The target is a bacterial DUF4160 domain-containing protein.

Target sequence: MPVLARFYGMVVKMYLQGKEHGMAHIHVIYGECAGVIDVKTGQMLEGDLPAKALTMVREWTAANRDALLEMWETQSFRQLLPLE

Starting antibody Fv, numbered sequentially along each chain: VH: QITLKESGPTLVKPTQTLTLTCTVSGFSLTKYDVHWIRQPPGKALEWLGVIKKNGDTGYNAAFMSRLTITKDNSKNQVVLTMNNMDPVDTATYYCARSLLFAQILIYWGQGTLVTVSS VL: DIQMTQSPSSLSASVGDRVTITCKASQDIYSDLAWYQQKPGKAPKLLIYDAGSRFTGVPDRFSGSGYGTDFTFTISSLQPEDIATYFCQQYEGDAVTFGQGTKLEIK

Here is the predicted structure of the unmutated complex.
Amino acid sequence: MPVLARFYGMVVKMYLQGKEHGMAHIHVIYGECAGVIDVKTGQMLEGDLPAKALTMVREWTAANRDALLEMWETQSFRQLLPLE
Amino acid sequence: QITLKESGPTLVKPTQTLTLTCTVSGFSLTKYDVHWIRQPPGKALEWLGVIKKNGDTGYNAAFMSRLTITKDNSKNQVVLTMNNMDPVDTATYYCARSLLFAQILIYWGQGTLVTVSS
Amino acid sequence: DIQMTQSPSSLSASVGDRVTITCKASQDIYSDLAWYQQKPGKAPKLLIYDAGSRFTGVPDRFSGSGYGTDFTFTISSLQPEDIATYFCQQYEGDAVTFGQGTKLEIK
């Protein structure tokens, strides 16, 4: 699972996926917690990320939405800038 | 506080079946996967298998013919059953909880040494 | 299954030395690699996950790097309490596999 960014103790990854069954999503690991985030909405679909992590992930996802959607569709991955 | 604790016999005779129980606390077996790992004295860690939150299992191919992992979600227990024990199976046996969505083993039990001898 | 080849099997170093341990995967595992520390008589303890991320509470002298098949674990300045066996682990495949371990001693 390619890593896209690392910031504030978080690791953001994108899953290699089949297009017919998947919404564009990212995986986030934060300490002992993890979550699956919908790229289009920034909502956690499943996981146990704490509220502070979710706030930062939503902000980062919004800032990078177009790039994330492009990488999801093309399955051609690159690193993105961390949240500032 | 998340804890896992292995319990069961410490001595097993060759050909006998080993049954170990992992009792968990601080998390639900319906939400997290639990793994079994063993370590022969002075040797490397060997992954035995996993029971997933949904009840599906995965086994190391080298052990899958004699290995069964089950759980009881309401009793917070994961059970390892290994048939036809041999002296080479002497090891410390651990259960561990992985992270959500990745098989990263972040919470480990203290381990239990199982000796297989006549 | 994905095989992990860890080297060296043992090494001896002085307090303050830089220590490097490597793992090689038999196939592409991207960054799905963890490093564990195991002290005698204890369960392994997670240090590094996703090749380069330190787990909570891990001192910053511990680091990891790598992508694909070749991975490196580094202790930048060895401390007496770092005497342990270190293991890499891949989690890309359905079956988890560990490296053979590296026994680290202070000389």
């Amino acid at each position: 699972m390619p890593v896209l960014a690392r910031f504030y103790g978080m690791v953001v990854k994108m899953y290699l996926q089949g297009k017919e069954h998947g919404m564009a999503h990212i995986h986030v690991i934060y300490g002992e917690c993890a979550g699956v985030i919908d790229v289009k909405t920034g909502q956690m679909l499943e996981g146990d990320l704490p509220a502070k992590a979710l706030t930062m992930v939503r902000e980062w996802t919004a800032a990078n939405r177009d790039a994330l959607l492009e990488m999801w569709e093309t399955q051609s991955f690159r690193q993105l800038l961390p949240l500032e | 506080q998340i804890t896992l604790k292995e319990s069961g016999p410490t001595l097993v005779k060759p050909t006998q079946t080993l049954t170990l129980t992992c009792t968990v606390s601080g998390f639900s077996l319906t939400k997290y996967d639990v793994h079994w790992i063993r370590q022969p004295p002075g040797k490397a860690l060997e992954w035995l298998g996993v029971i997933k939150k949904n009840g599906d299992t995965g086994y190391n191919a080298a052990f899958m013919s004699r290995l069964t992992i089950t759980k009881d979600n309401s009793k917070n227990q994961v059970v390892l059953t290994m048939n036809n024990m041999d002296p080479v199976d002497t090891a410390t046996y651990y259960c561990a909880r992985s992270l959500l969505f990745a098989q990263i083993l972040i919470y480990w039990g203290q381990g239990t040494l199982v000796t297989v001898s006549s | 299954d994905i095989q992990m080849t860890q080297s060296p099997s043992s090494l001896s170093a002085s307090v303050g030395d830089r220590v490097t341990i490597t793992c090689k995967a038999s196939q592409d595992i991207y960054s799905d690699l963890a490093w564990y520390q195991q002290k005698p008589g204890k369960a392994p303890k997670l240090l590094i996950y996703d090749a380069g991320s330190r787990f909570t509470g891990v001192p910053d002298r511990f680091s990891g790097s790598g992508y694909g098949t070749d991975f490196t674990f580094t202790i930048s300045s060895l401390q007496p309490e770092d005497i342990a066996t270190y293991f890499c682990q891949q989690y890309e495949g359905d079956a988890v596999t560990f490296g053979q371990g590296t026994k680290l001693e202070i000389k």

All structures and binding effects here are model predictions, so experiments could tell a different story.

## Mutant 1

My guess from the prediction is that heavy-chain K53R with light-chain Y49F/D50Q strengthens binding, so this becomes the parent. R53 keeps the salt bridge to target E46, and F49 still lies against target V11 and I29. Q50 trades a salt bridge with target K13 for a hydrogen bond and adds contact with target V3. The swaps arrive together, so none gets individual credit here.

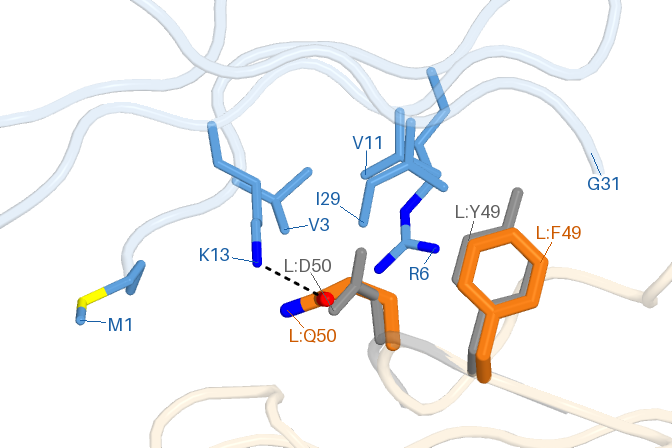
Light-chain Y49F/D50Q near target V3, V11, K13 and I29, with old side chains gray, new ones orange and target residues blue. These views use one predicted model apiece and draw its polar contacts as dashes; a bond that most other predictions lack is treated as absent in the text.

## Mutant 2

The light-chain S31A variant is predicted to bind better, and the swap stays. Both serine and alanine only graze target V3 and R6, so the benefit may be indirect. Light-chain Y67 gains a hydrogen bond to the target's V3 backbone, and heavy-chain Y107 gains one to target E32. Light-chain Q50 shifts its packing from target V3 to I29, while its neighbor F49 leaves target V11.

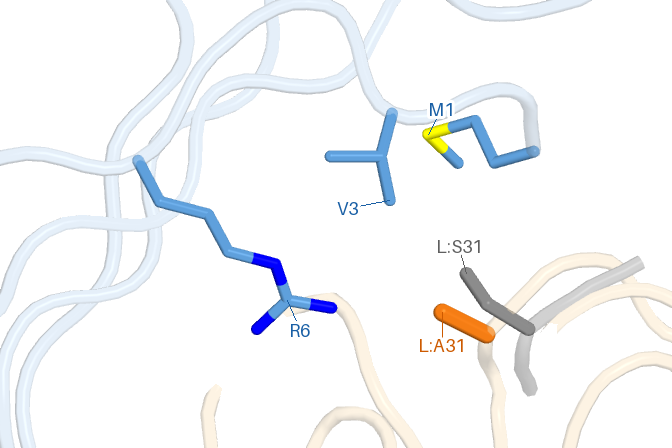
Light-chain S31A beside target M1, V3 and R6.

## Mutant 3

Against the parent, heavy-chain F101R with light-chain A31Y/Q50D is predicted to make a far poorer binder, so the parent stands. No reliable pose emerges to explain why. The parent's F101 covers target H27, A34, G35, V36, E46 and G47, and a flexible, charged arginine may suit that surface poorly, though either light-chain swap could contribute.

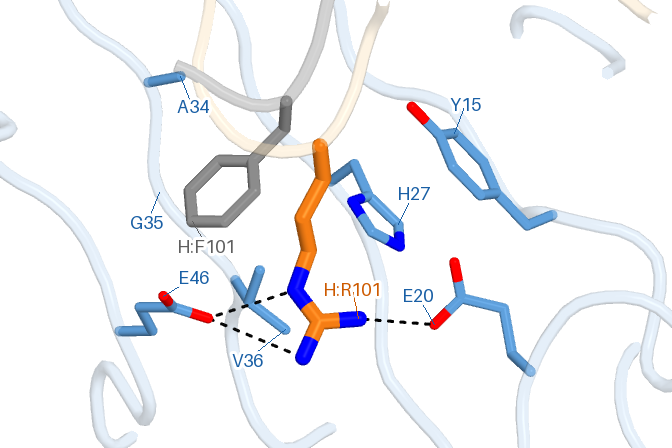
Heavy-chain F101R with target H27, A34, G35, V36 and E46.

## Mutant 4

Heavy-chain Y32S, placed in the parent, shifts modelled binding unfavorably and is dropped. Tyrosine hydrogen-bonds to target D48, whereas serine makes no lasting contact, presumably because its hydroxyl cannot reach. Heavy-chain L100 also comes off target G47 and D48, suggesting that the tyrosine helps seat the nearby CDR-H3 loop.

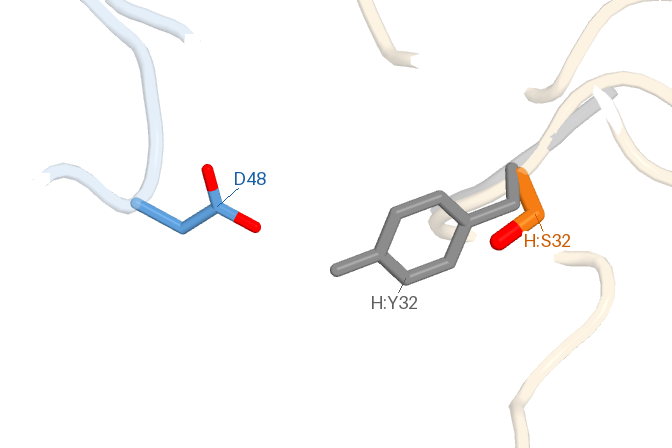
Heavy-chain Y32S and target D48.

## Mutant 5

Heavy-chain R53S/L99V/F101R amounts to a predicted setback and is not kept. S53 loses the salt bridge to target E46, and the shorter V99 retains target E32 but gives up I29 and A34. R101 forms salt bridges with target E20 and E46 while losing much of the ring's packing. The new charge pairs apparently cannot cover the combined losses.

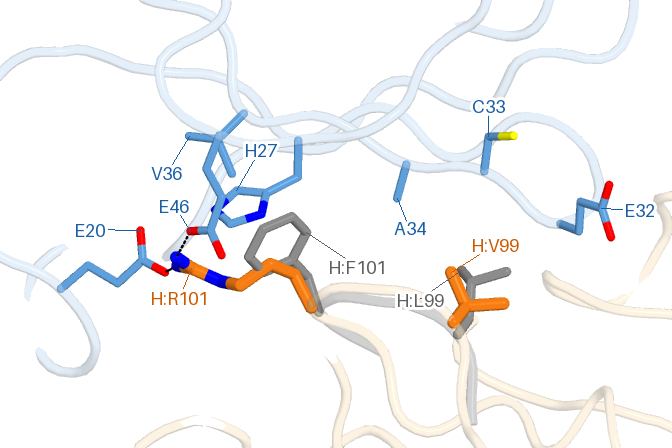
Heavy-chain L99V/F101R among target E20, E32, A34, V36 and E46.

## Mutant 6

Computed affinity after heavy-chain A102T with light-chain F55S turns out higher, and both swaps join the parent. T102 only brushes target I29, as alanine did, and S55 gives up the ring's contact with target E32. Heavy-chain L99 also loses target I29 and A34. These contacts do not explain the gain.

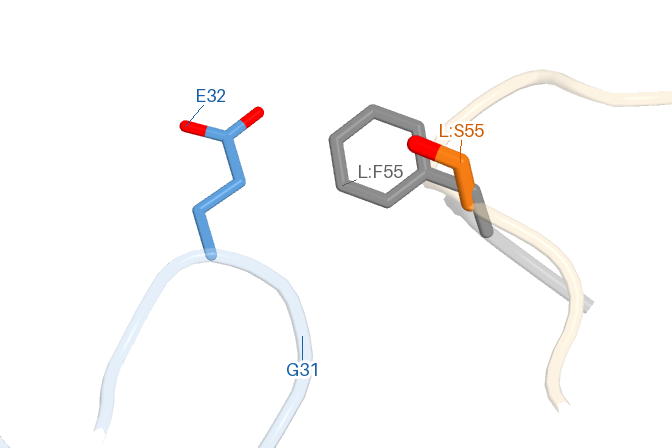
Light-chain F55S near target G31 and E32.

## Mutant 7

I expect heavy-chain R97H/F101Y/I106K to weaken binding greatly, so the parent stays. H97 loses a marginal contact with target E32, while K106 adds a salt bridge to it. Y101 hydrogen-bonds to target E46 and touches H27, but leaves G35 and G47. Polar groups pay a price for shedding water, which these new bonds may not repay; replacing R97 could also disturb the base of CDR-H3.

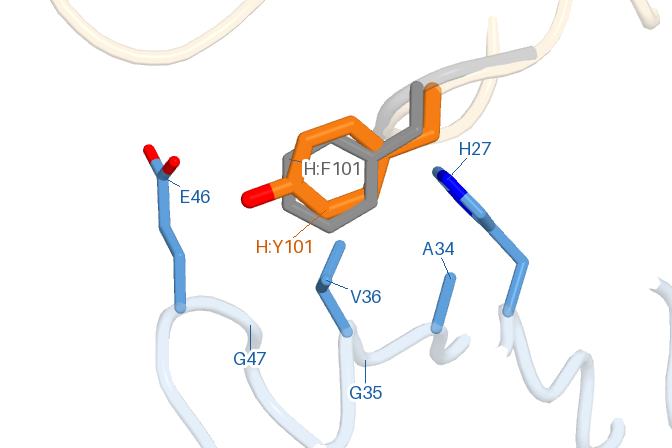
Heavy-chain F101Y with target H27, G35, E46 and G47.

## Mutant 8

The light-chain Q50D variant is modelled as binding worse, so glutamine stays. Aspartate restores the salt bridge to target K13 but loses target I29, and light-chain Y67 loses its bond to the target's V3 backbone. This reversal isolates one swap from mutant 1. The longer, neutral glutamine probably suits a site where the target's lysine sits beside hydrophobic V11 and I29.

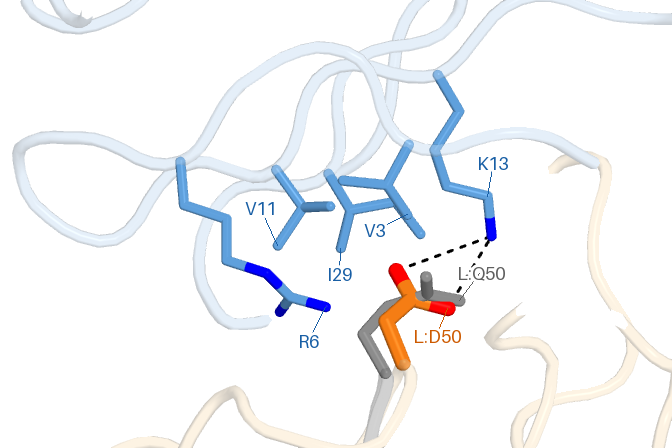
Light-chain Q50D among target V3, R6, V11, K13 and I29.

## Mutant 9

Compared with the parent, heavy-chain L99F with light-chain A31Y/A51G is predicted to give a much poorer binder and is discarded. In the parent, L99 rests on target E32, while A31 and A51 skim target R6. The mutant has no dependable pose, so crowding by the new rings is only a guess. A31Y also appears in mutant 3, but never alone.

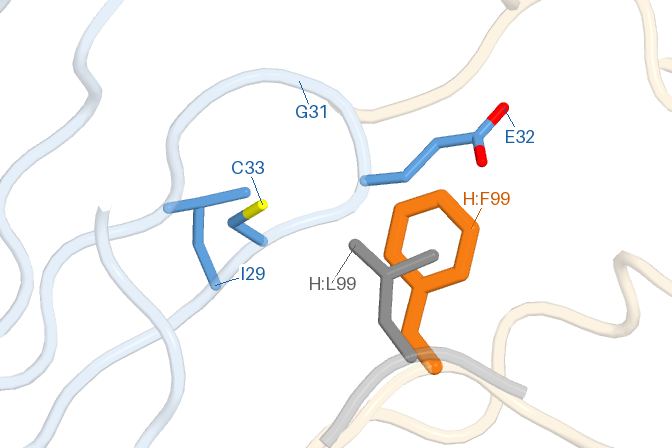
Heavy-chain L99F near target I29, G31, E32 and C33.

## Mutant 10

Putting heavy-chain Q103R/I106L and light-chain Q50D into the parent moves predicted binding unfavorably, and none is retained. Neither residue at heavy-chain 103 holds a contact, and L106 meets target E32 as isoleucine did. D50 again gains the salt bridge to target K13 and loses I29. Given mutant 8, that swap could account for the decline.

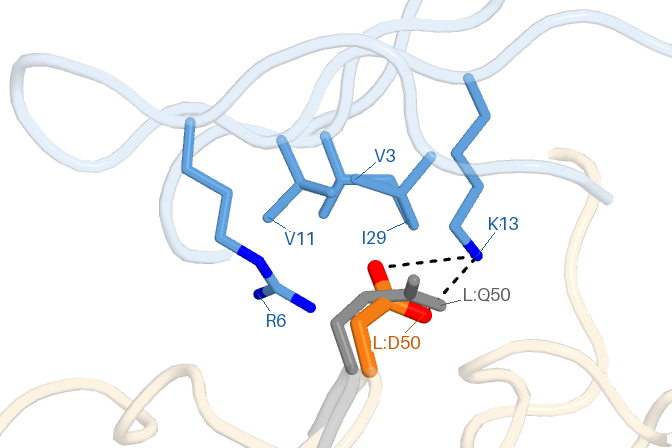
Light-chain Q50D beside target V11, K13 and I29.

## Mutant 11

The computed verdict on light-chain Y30T/S53N is a setback, leaving the parent in place. Y30 spans target M1, P2 and L16; threonine adds a hydrogen bond to the M1 backbone but misses L16. N53 preserves the hydrogen bond to target R6 and adds contact with V11. Losing the ring's reach may outweigh those additions.

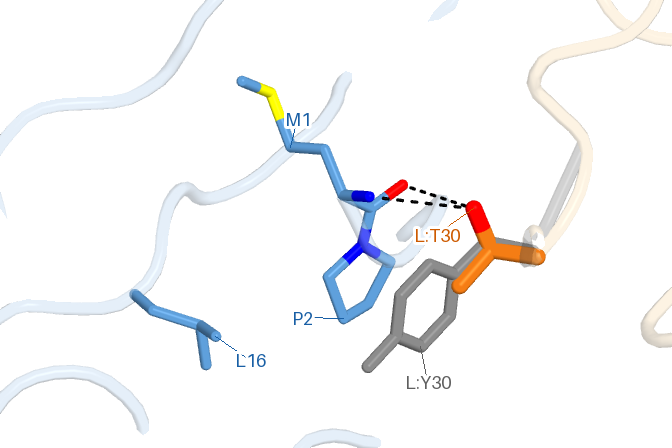
Light-chain Y30T with target M1, P2 and L16.

## Mutant 12

Predicted affinity after heavy-chain I104W with light-chain Y30L/S53W comes out far lower, so these swaps are dropped. In the parent, I104 grazes target I29, light-chain Y30 covers the target's N-terminus, and S53 hydrogen-bonds to target R6. Two tryptophans may be too bulky, but there is no trustworthy pose to check.

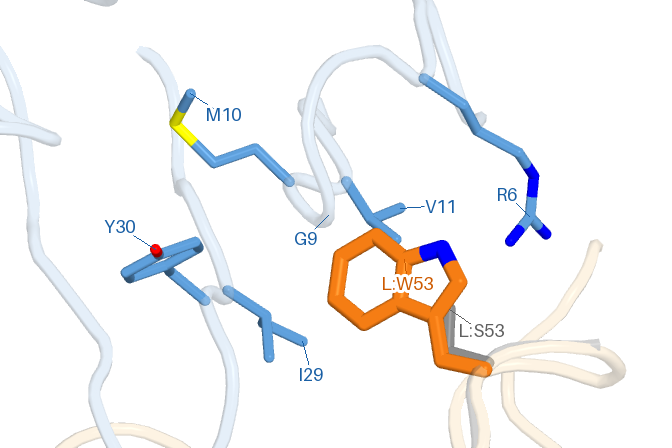
Light-chain S53W, laid onto the parent's pose, near target R6, G9, M10 and V11.

## Mutant 13

My reading of the prediction is that heavy-chain R53K/R97E with light-chain A51L weakens binding sharply, so the parent holds. K53 keeps the salt bridge to target E46. L51 packs against target V3, R6 and V11 and takes over its neighbor Q50's backbone hydrogen bond to R6. E97 reverses a charge near target E32, and heavy-chain Y107 loses its bond there, although light-chain S55 and T56 gain bonds. Repulsion or a displaced CDR-L2 could be responsible.

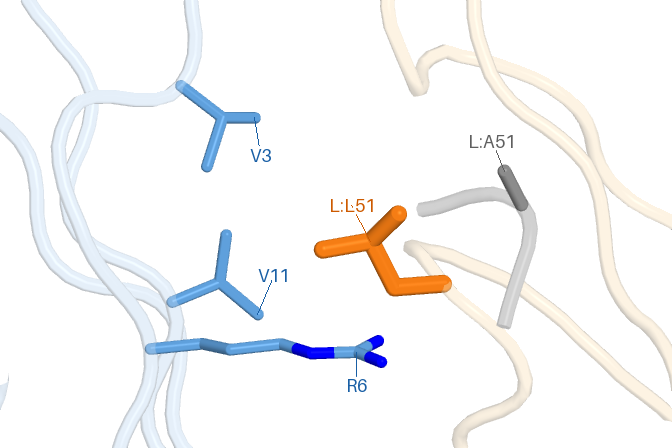
Light-chain A51L beside target V3, R6 and V11.

## Mutant 14

The variant with heavy-chain R53Y and light-chain Q50L is expected to bind far worse and is set aside. Y53 loses the salt bridge to target E46. L50 keeps glutamine's packing partners but cannot hydrogen-bond to target K13, and light-chain S53 lets go of target R6. Packing alone seems unable to replace these polar links.

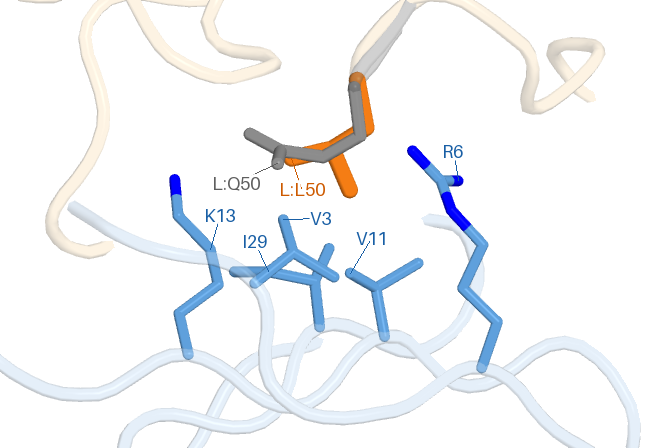
Light-chain Q50L among target R6, V11, K13 and I29.

## Mutant 15

Relative to the parent, heavy-chain Y32S/R97Q with light-chain Y30G is predicted to leave a far poorer binder and is not adopted. No credible pose results. The swaps remove the tyrosines that meet target D48 and the target's N-terminus, plus an arginine near target E32. Y32S is already unfavorable alone, and the others plausibly compound it.

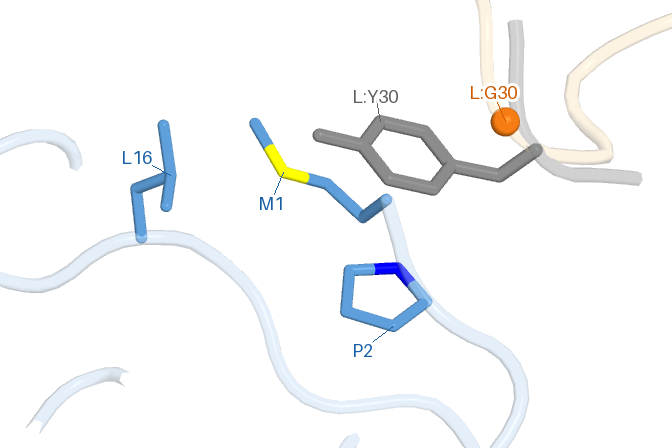
Light-chain Y30G near target M1, P2 and L16.

## Mutant 16

Light-chain D32T, introduced into the parent, shifts computed binding very unfavorably, so aspartate stays. D32 forms a salt bridge with target K13 and a hydrogen bond to the target's M1 backbone. Neutral threonine cannot supply that charge pair, and the mutant cannot be placed with confidence, suggesting that D32 is an anchor.

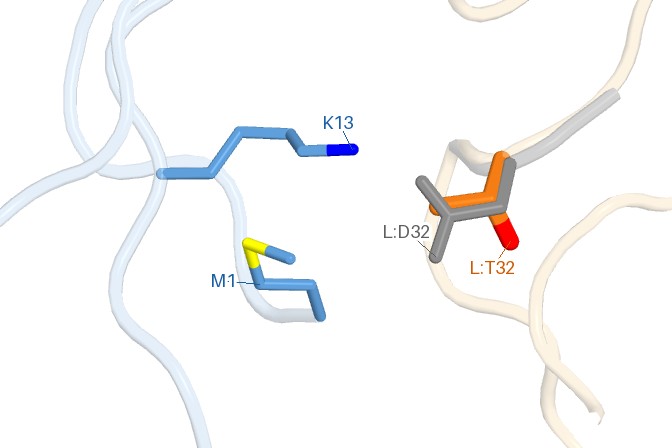
Light-chain D32T, laid onto the parent's pose, with target M1 and K13.

## The final design

The best design is mutant 6: VH: QITLKESGPTLVKPTQTLTLTCTVSGFSLTKYDVHWIRQPPGKALEWLGVIKRNGDTGYNAAFMSRLTITKDNSKNQVVLTMNNMDPVDTATYYCARSLLFTQILIYWGQGTLVTVSS VL: DIQMTQSPSSLSASVGDRVTITCKASQDIYADLAWYQQKPGKAPKLLIFQAGSRSTGVPDRFSGSGYGTDFTFTISSLQPEDIATYFCQQYEGDAVTFGQGTKLEIK

It carries heavy-chain K53R/A102T and light-chain S31A/Y49F/D50Q/F55S. It is predicted to bind far better than the start, with a confidently modelled interface.

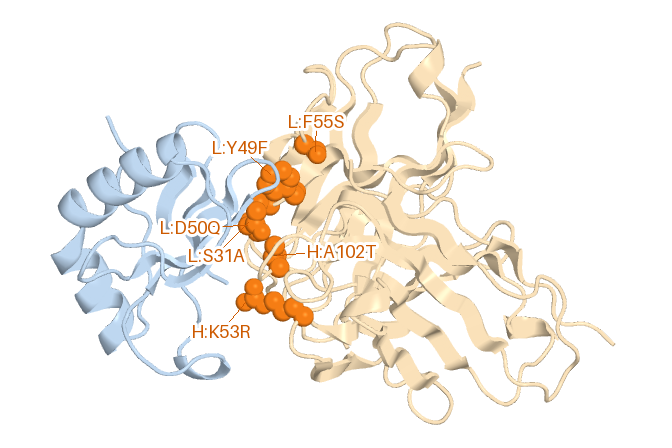
The final complex, with the target pale blue, the binder pale orange and side chains that differ from the start as orange spheres.

The single swaps give the firmest advice. On the light chain, the predictions favor aspartate at 32 for target K13, a small alanine at 31, and glutamine at 50 to combine hydrogen bonding with packing against target V11 and I29. On the heavy chain, they favor tyrosine at 32 to reach target D48.

Less certainly, the combined swaps favor heavy-chain F101 lying over target A34 to V36, a positive side chain at heavy-chain 53 for target E46, and a broad ring at light-chain 30 for target M1, P2 and L16. The predictions argue against trimming those side chains or adding bulky rings at the edges of the interface. They also caution against giving up packing just to gain a salt bridge.